# Editing a minibinder against bacterial glutathione S-transferase

Target, bacterial glutathione S-transferase: MTKIRVSAFRWVPPFAQGLVRDLRVRWALEEAGLVYEERLIGQGDQASESYRRLQPFGQVPTYEEDGLVLFESGAIVLHIAERSDVLMPSDPAARARCKAWMFAALNTIEPPIQNVAEIDLFCPEEAWAKQRRPAAVQAVKERLEQLSAWLGGREYLEDHFTAGDLLMTTVLRILRHTDLVAQIPALEAYRLRCEARPAFQRALAAQMAPFAAS

Starting binder: SKEKKELEELAKDYAKNFDYLSEEEKEEYLEEISKFSKYFSKIEIEQTVAYAFFIENNFKGRPKI

Folding the sequences together gives this model.
Amino acid sequence: MTKIRVSAFRWVPPFAQGLVRDLRVRWALEEAGLVYEERLIGQGDQASESYRRLQPFGQVPTYEEDGLVLFESGAIVLHIAERSDVLMPSDPAARARCKAWMFAALNTIEPPIQNVAEIDLFCPEEAWAKQRRPAAVQAVKERLEQLSAWLGGREYLEDHFTAGDLLMTTVLRILRHTDLVAQIPALEAYRLRCEARPAFQRALAAQMAPFAAS
Amino acid sequence: SKEKKELEELAKDYAKNFDYLSEEEKEEYLEEISKFSKYFSKIEIEQTVAYAFFIENNFKGRPKI
């Protein structure tokens, strides 16, 4: 039996609890029915030379399986999804579209959302952040409106739940301190639908468990 | 409180400079931080320091929560 190990923080501040990117990997493993162990690190350990050998940018998560070490939550989720047909459709065209949505979540939707998160959660008192916020929020609204237009009446981004929806849901969750997603009923319903999955609930509980012990 | 702000500023400075500190310099920071045990519990101090590292490490390379 292959041992899988996923790095995560032992503790993060309350505003980040339930949002750290190891959640993406935990969720993918739960959807795939794969057992894994945690590599819990303390704040600051990600900067260490030994951890930088696993992840050169000092971030979580990392993924270890035998001699394989991966970083980048999107690449890790893709690796898991391609090993299992739960998160990745078998049809070649559907597989290509799933990958397109995975990259859209991370490269098109997440960056404007992270700009708002930086302003609101990391830098709320800075003068530059206050000045920048209206434009940053407008950029998020534009992307959410485009995403909503695509979603339309669909249950998921494509025909079934896929790794694309997994990543997109975790990206939308970054805005939970705002009502920006809730202001678009179709996106709010979509996010809640994906979060209602038992695998999500198990993954979230697993991320949260060490925080309660701290 | 004034003491909480002082601890927060010290923790922030420690986290910001951590990669450039000698072992002796790290010990000096930890000694100064420990003086706040007069005002705060061990857990409160540890979480304040961990918060500073979380912010500094995620802020240095774009936030990734």
């Amino acid at each position: 039996m292959t041992k899988i190990r996923v790095s995560a923080f032992r503790w993060v501040p309350p505003f980040a609890q339930g949002l750290v990117r190891d959640l993406r990997v935990r969720w993918a493993l739960e959807e795939a029915g794969l057992v894994y162990e945690e590599r819990l690190i303390g704040q600051g350990d990600q900067a260490s030379e030994s951890y930088r050998r696993l992840q050169p940018f000092g971030q979580v998560p990392t993924y270890e399986e035998d001699g394989l070490v991966l970083f980048e939550s999107g690449a890790i989720v893709l690796h898991i999804a391609e090993r299992s047909d739960v998160l990745m459709p078998s049809d070649p065209a559907a597989r290509a579209r799933c990958k397109a949505w995975m990259f859209a979540a991370l490269n098109t939707i997440e960056p404007p959302i992270q700009n708002v998160a930086e302003i609101d959660l990391f830098c709320p008192e800075e003068a530059w952040a206050k000045q920048r916020r209206p434009a940053a929020v407008q950029a998020v609204k534009e992307r959410l409106e485009q995403l909503s237009a695509w979603l339309g009446g669909r249950e998921y981004l494509e025909d079934h739940f896929t790794a694309g929806d997994l990543l997109m849901t975790t990206v939308l969750r970054i805005l939970r301190h705002t009502d920006l997603v809730a202001q678009i009923p179709a996106l709010e319903a979509y996010r809640l639908r994906c979060e209602a999955r038992p695998a999500f609930q198990r993954a979230l509980a697993a991320q949260m468990a060490p925080f309660a012990a701290s | 409180s004034k003491e909480k702000k002082e601890l927060e500023e010290l923790a922030k400075d420690y986290a910001k400079n951590f990669d450039y500190l000698s072992e002796e310099e790290k010990e000096e920071y930890l000694e100064e931080i420990s003086k706040f045990s007069k005002y705060f519990s061990k857990i409160e101090i540890e979480q304040t320091v961990a918060y500073a590292f979380f912010i500094e490490n995620n802020f240095k390379g774009r936030p990734k929560i």

All structures here were computer models of the two proteins together, so every binding outcome was predicted rather than measured.

## Y51→T

With Y51→T, the design ranked better than the start and became the parent sequence, the basis for further edits. T51, in the binder's third helix, rested against target P13. The starting binder could not be placed reliably on the target, so the tyrosine's contacts were unknown, but a compact side chain may have fitted more easily beside the proline ring.

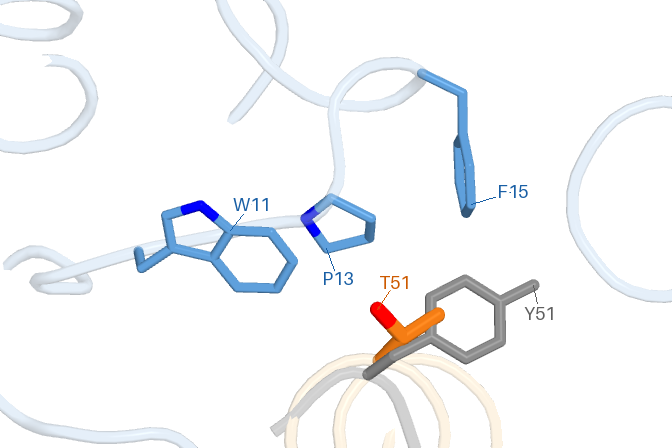
Y51→T near target W11, P13 and F15, with the old side chain gray, the new one orange and target residues blue. Dashes in these pictures mark polar contacts in a single prediction; the text counts only contacts that most of the models share.

## F54→M/R62→T/K64→W

F54→M/R62→T/K64→W scored below the parent sequence and was dropped. Beforehand, binder F54 in helix 3 had nestled among target V12, P13, F15, A16, Q43 and F122. In the binder's C-terminal tail, R62 had formed a salt bridge with target E118, and K64 had touched target F57. The edited binder had no dependable placement. Taking an aromatic ring from a largely nonpolar pocket was a plausible cost, though no edit was tested alone.

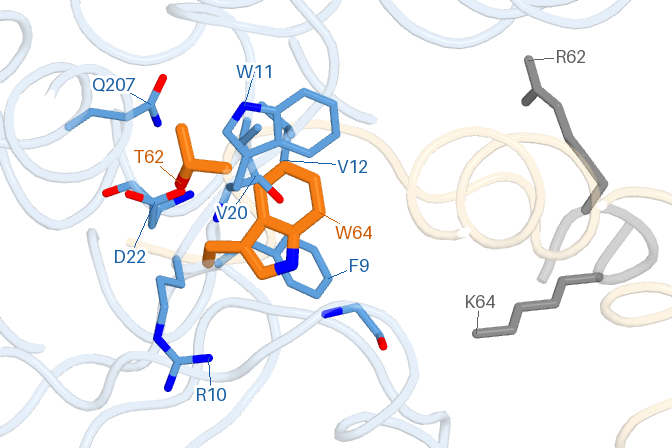
K64→W and R62→T laid onto the parent's pose, with target residues including F9, W11, V20 and D22.

## F59→R/K64→Y

The F59→R/K64→Y design was expected to be a stronger binder, and both edits were kept. F59 in helix 3 had lain against target E118 and C123. R59 retained the C123 contact, hydrogen-bonded to the backbone of target F122 and formed a salt bridge with target E126, suggesting that a positive charge suited this acidic patch.

Binder Y64 traded the lysine's contact with target F57 for packing against F9 and Q59, plus hydrogen bonds to Q46 and the backbones of R21 and G58. Its tail neighbors P63 and I65 also gained contacts. Either edit, or both, could have driven the improvement.

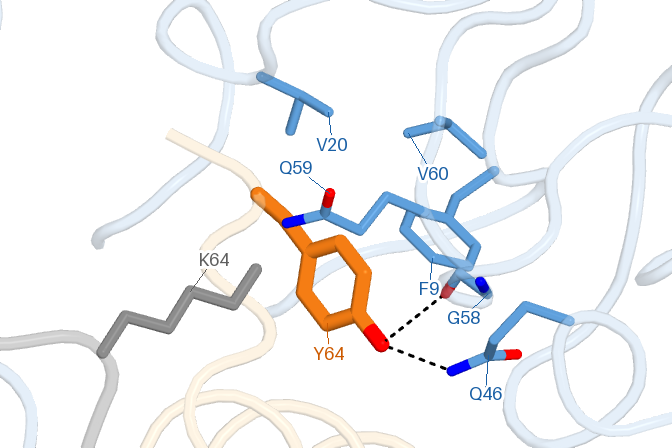
K64→Y near target F9, Q46, G58 and Q59, with the old binder laid onto the new pose.

## R62→H/P63→V

R62→H/P63→V left the ranking about level and was not adopted. Binder R62 had sat near the like charge of target R52, whereas H62 hydrogen-bonded to the backbone of target F57. Binder P63 had packed against target R21 and made a backbone hydrogen bond to Q59, while V63 only grazed those residues and Q114. A gain at one position may have offset a loss at the other.

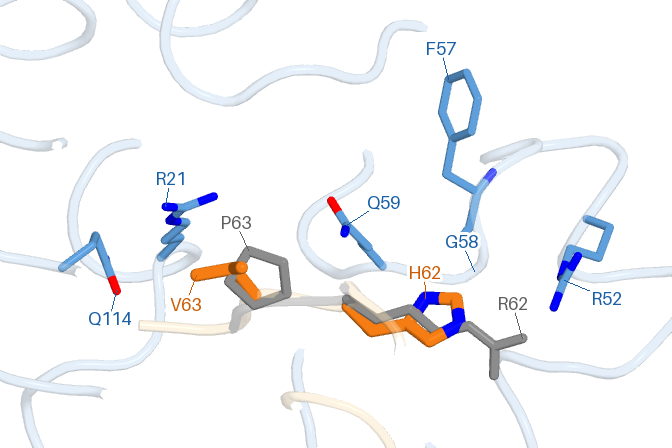
R62→H/P63→V with target R21, R52, F57, Q59 and Q114.

## I65→Q

I65→Q ranked worse, so the isoleucine stayed. As the binder's last residue, I65 had touched target A16, L19, V20 and F122 while its backbone hydrogen-bonded to R21 and Q114. Q65 instead lay against target R21 and Q59 and paired its backbone with that of V60, and binder Y64 lost target F9. The polar amide probably suited the isoleucine's hydrophobic site poorly, shifting the tail.

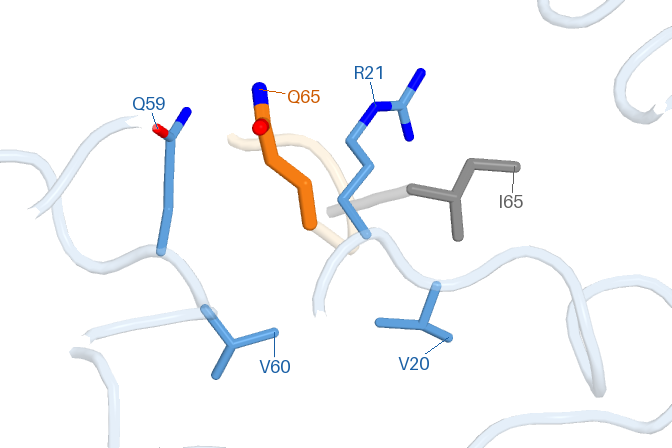
I65→Q near target V20, R21, Q59 and V60, with the old binder laid onto the new pose.

## A50→Y/I55→S/N58→I

The combination A50→Y/I55→S/N58→I scored far below the parent sequence and was discarded. On helix 3, A50 had fitted against target W11 and Q43, while I55 and N58 had both met target F122. No trustworthy complex emerged for the variant. Crowding by the tyrosine and lost nonpolar packing at the serine were possible causes, but the edits could not be separated.

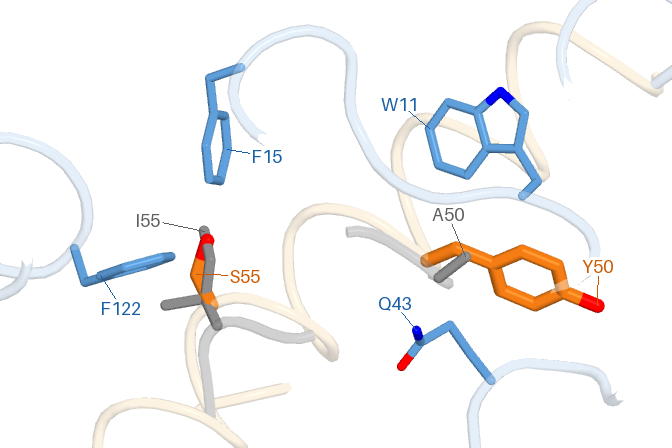
A50→Y and I55→S with target W11, F15, Q43 and F122.

## F53→S/I55→R

A weaker binder was predicted for F53→S/I55→R, and neither edit was retained. Binder position 53 only skimmed the target before and after. R55 gave up the isoleucine's contact with target F122, reaching F15 and the backbone of L121 instead. Binder R59 also lost its salt bridge to target E126, so a second arginine one helical turn away may have disturbed it.

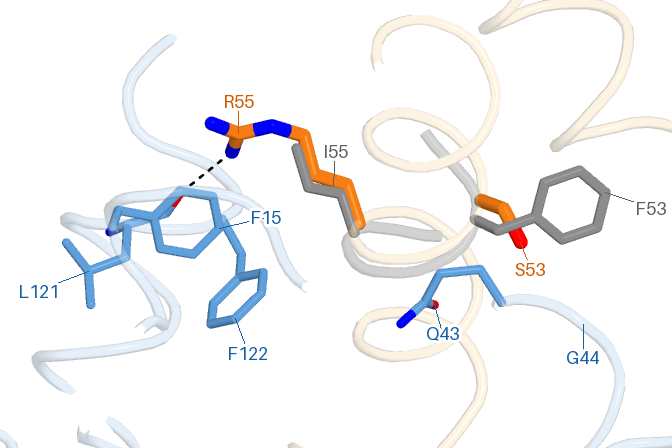
F53→S/I55→R with target F15, Q43, G44, L121 and F122.

## Y64→L

Y64→L scored about the same as the parent sequence, which remained in place. The leucine preserved packing against target F9 and the backbone pairing with R21, but lacked the tyrosine's hydrogen bonds to Q46 and G58. Those bonds apparently added little, or their loss was balanced as binder R62 moved away from target R52.

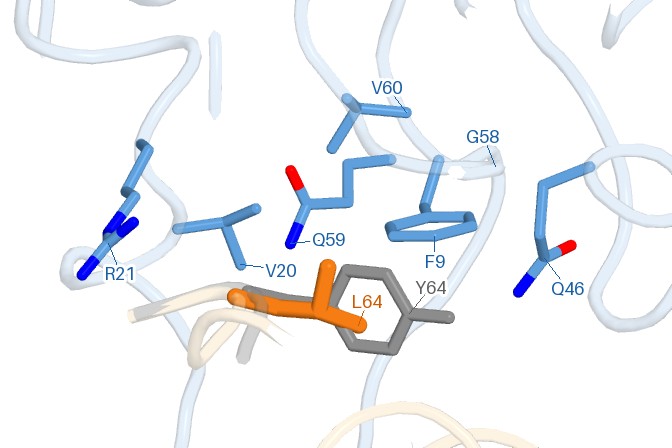
Y64→L among target F9, R21, Q46 and G58.

## I65→N

The I65→N design ranked worse and was set aside. Like glutamine, asparagine left the nonpolar site around target L19 and V20, hydrogen-bonding instead to Q59 and the backbone of V60. Binder Y64 lost target F9 and Q46. Both amides thus suggested that new hydrogen bonds could not replace a hydrophobic anchor at the tip of the tail.

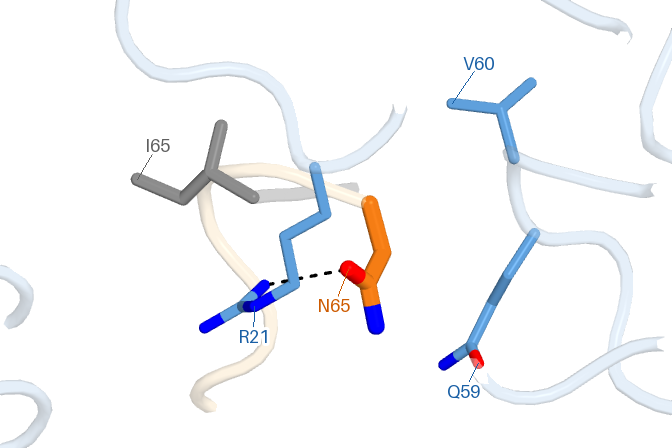
I65→N beside target R21, Q59 and V60, with the old binder laid onto the new pose.

## T51→Y/F53→L/Y64→N

T51→Y/F53→L/Y64→N scored above the parent sequence and replaced it. The restored Y51 reached target W11 as well as P13, and L53 settled against target Q43, which the phenylalanine had merely brushed. N64 kept the contact with target F9 and the backbone bond to R21, though not the tyrosine's other interactions. In helix 1, binder F18 gained target G44. The improvement belonged to the set and did not show that each edit helped.

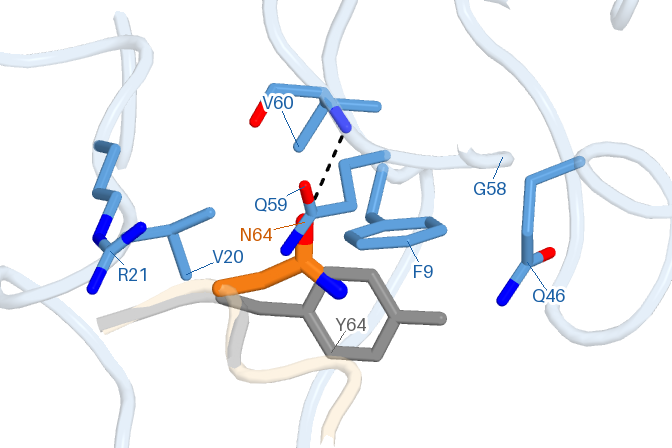
Y64→N with target F9, R21, Q46, Q59 and V60.

## F54→L

F54→L was expected to give a weaker binder and was rejected. Leucine kept most of the phenylalanine's partners but no longer reached target A16, and binder Y51 lost target W11. Hydrophobicity alone seemed insufficient here, as the broader aromatic ring probably filled the pocket more completely.

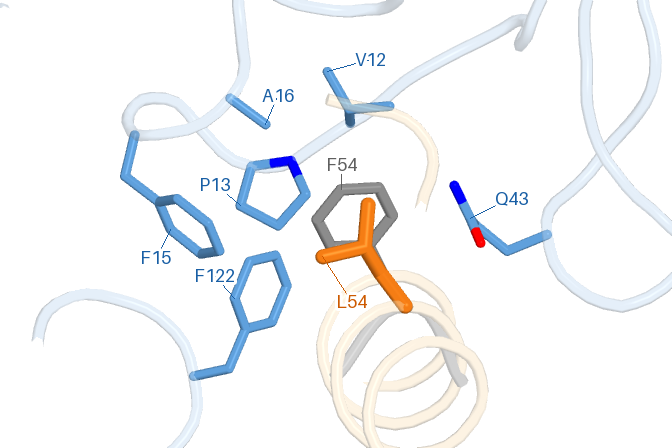
F54→L amid target V12, P13, F15, A16, Q43 and F122.

## N58→V

The ranking hardly moved with N58→V, so the parent sequence kept its asparagine. Both side chains leaned from helix 3 onto target F122. They were similar in size but different in polarity, which suggested that the amide was not essential.

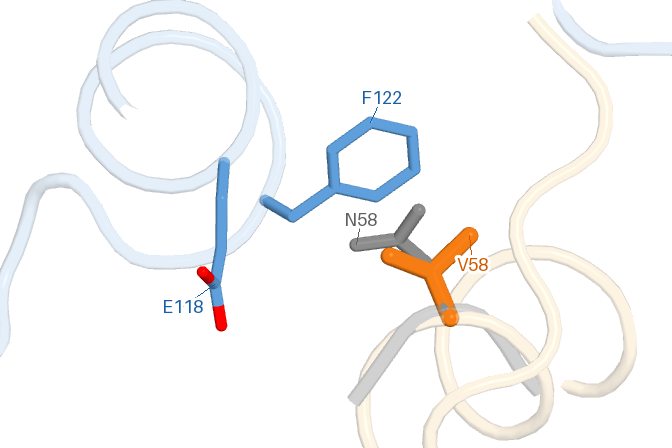
N58→V beside target E118 and F122.

## N58→L

N58→L ranked worse and was not carried forward. Leucine added target F15 to the existing F122 contact, but binder F54 and I55 both lost their hold on F122. Since valine had been tolerated, the likely trouble was leucine's extra bulk, which gained a contact at its neighbors' expense.

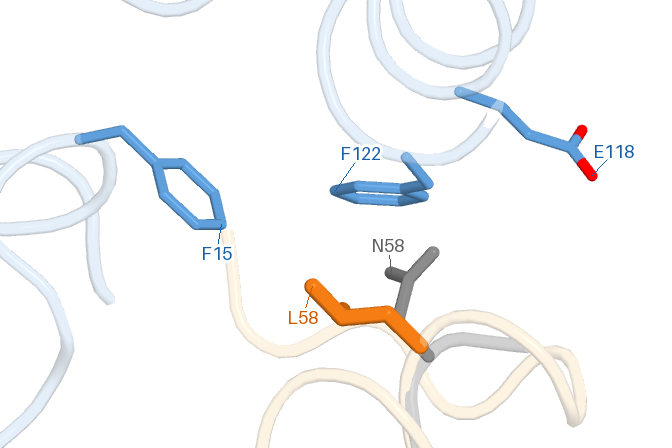
N58→L with target F15, E118 and F122.

## Y51→T in the L53/N64 background

Y51→T scored above the parent sequence and was carried forward. Threonine kept target P13 and gave up W11, while binder R59 regained a hydrogen bond to the backbone of target F122 that had vanished with T51→Y/F53→L/Y64→N. The smaller residue may have let helix 3 seat better. This also hinted that the earlier triple edit had improved despite its tyrosine.

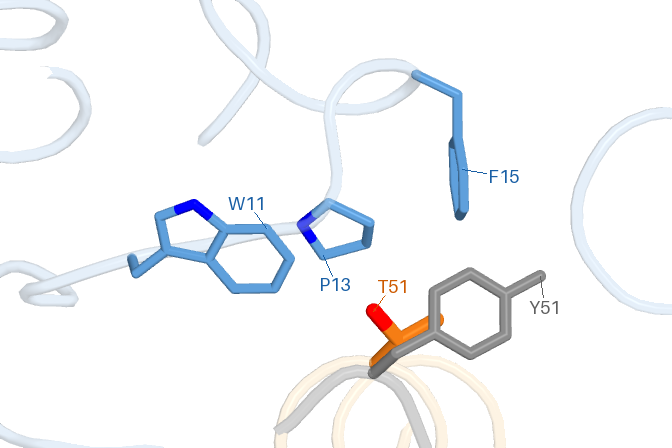
Y51→T beside target W11, P13 and F15.

## N64→L

With N64→L, the design was predicted to be a weaker binder, and the asparagine stayed. In this parent sequence, N64 packed against target F9, Q59 and V60 and hydrogen-bonded to the backbones of R21 and V60. Leucine retained only the F9 and R21 interactions. Because leucine had earlier matched tyrosine, the advantage probably lay in the short amide's particular fit against V60 rather than in hydrogen bonding generally.

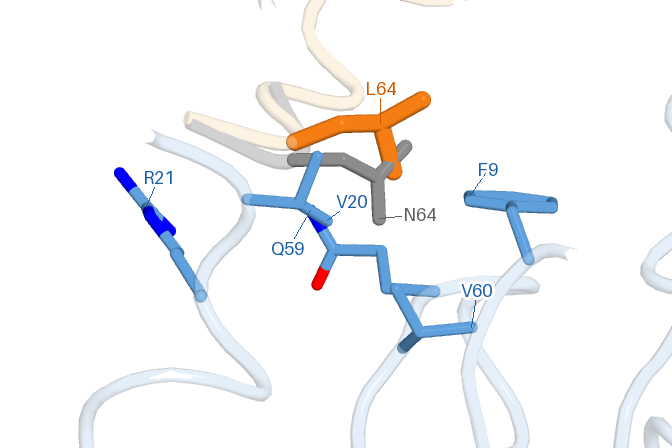
N64→L among target F9, R21, Q59 and V60.

## Q47→R

Q47→R ranked roughly even with the parent sequence and was not taken up. Both residues, in helix 3, lay against target W11. Arginine added a hydrogen bond to the backbone of target F211, while binder F18 lost target A47, and these changes may have cancelled out.

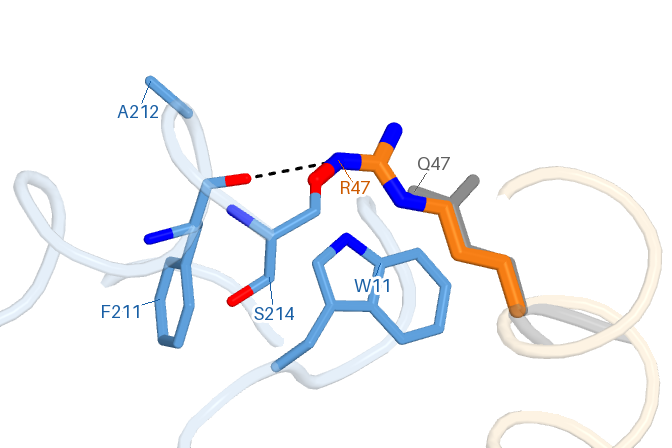
Q47→R with target W11, F211, A212 and S214.

## The final design: Y51→T/F53→L/F59→R/K64→N

Best design overall: SKEKKELEELAKDYAKNFDYLSEEEKEEYLEEISKFSKYFSKIEIEQTVATALFIENNRKGRPNI

This sequence, reached with the second Y51→T edit, ranked far better than the start, and its interface was predicted with confidence.

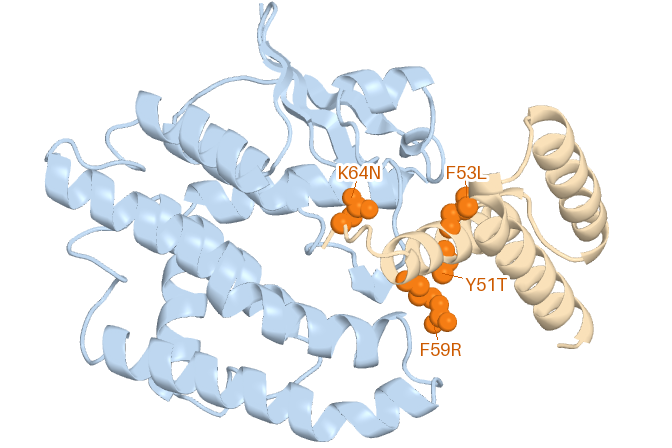
The whole final complex, with the target pale blue, the binder pale orange and side chains that differ from the start as orange spheres.

## What the target wanted from a binder

The predictions favored an interface carried by the binder's third helix and tail. On the helix, they preferred aromatic F54 in the pocket lined by target V12, P13, F15, A16 and F122, and compact T51 against target P13. Position 58 accepted asparagine or valine. Small A50, nonpolar L53 and I55, and positive R59 near target E126 also featured in the best design, although they were only tested in combinations. In the tail, the models favored a short amide at 64, able to reach the backbone of target V60, and hydrophobic I65 against target L19, V20 and F122.

The predictions disfavored polar amides at binder position 65, tyrosine at 51, and leucine in place of F54, N58 or N64. Combinations that made position 55 polar or charged also ranked worse, especially the one that enlarged A50.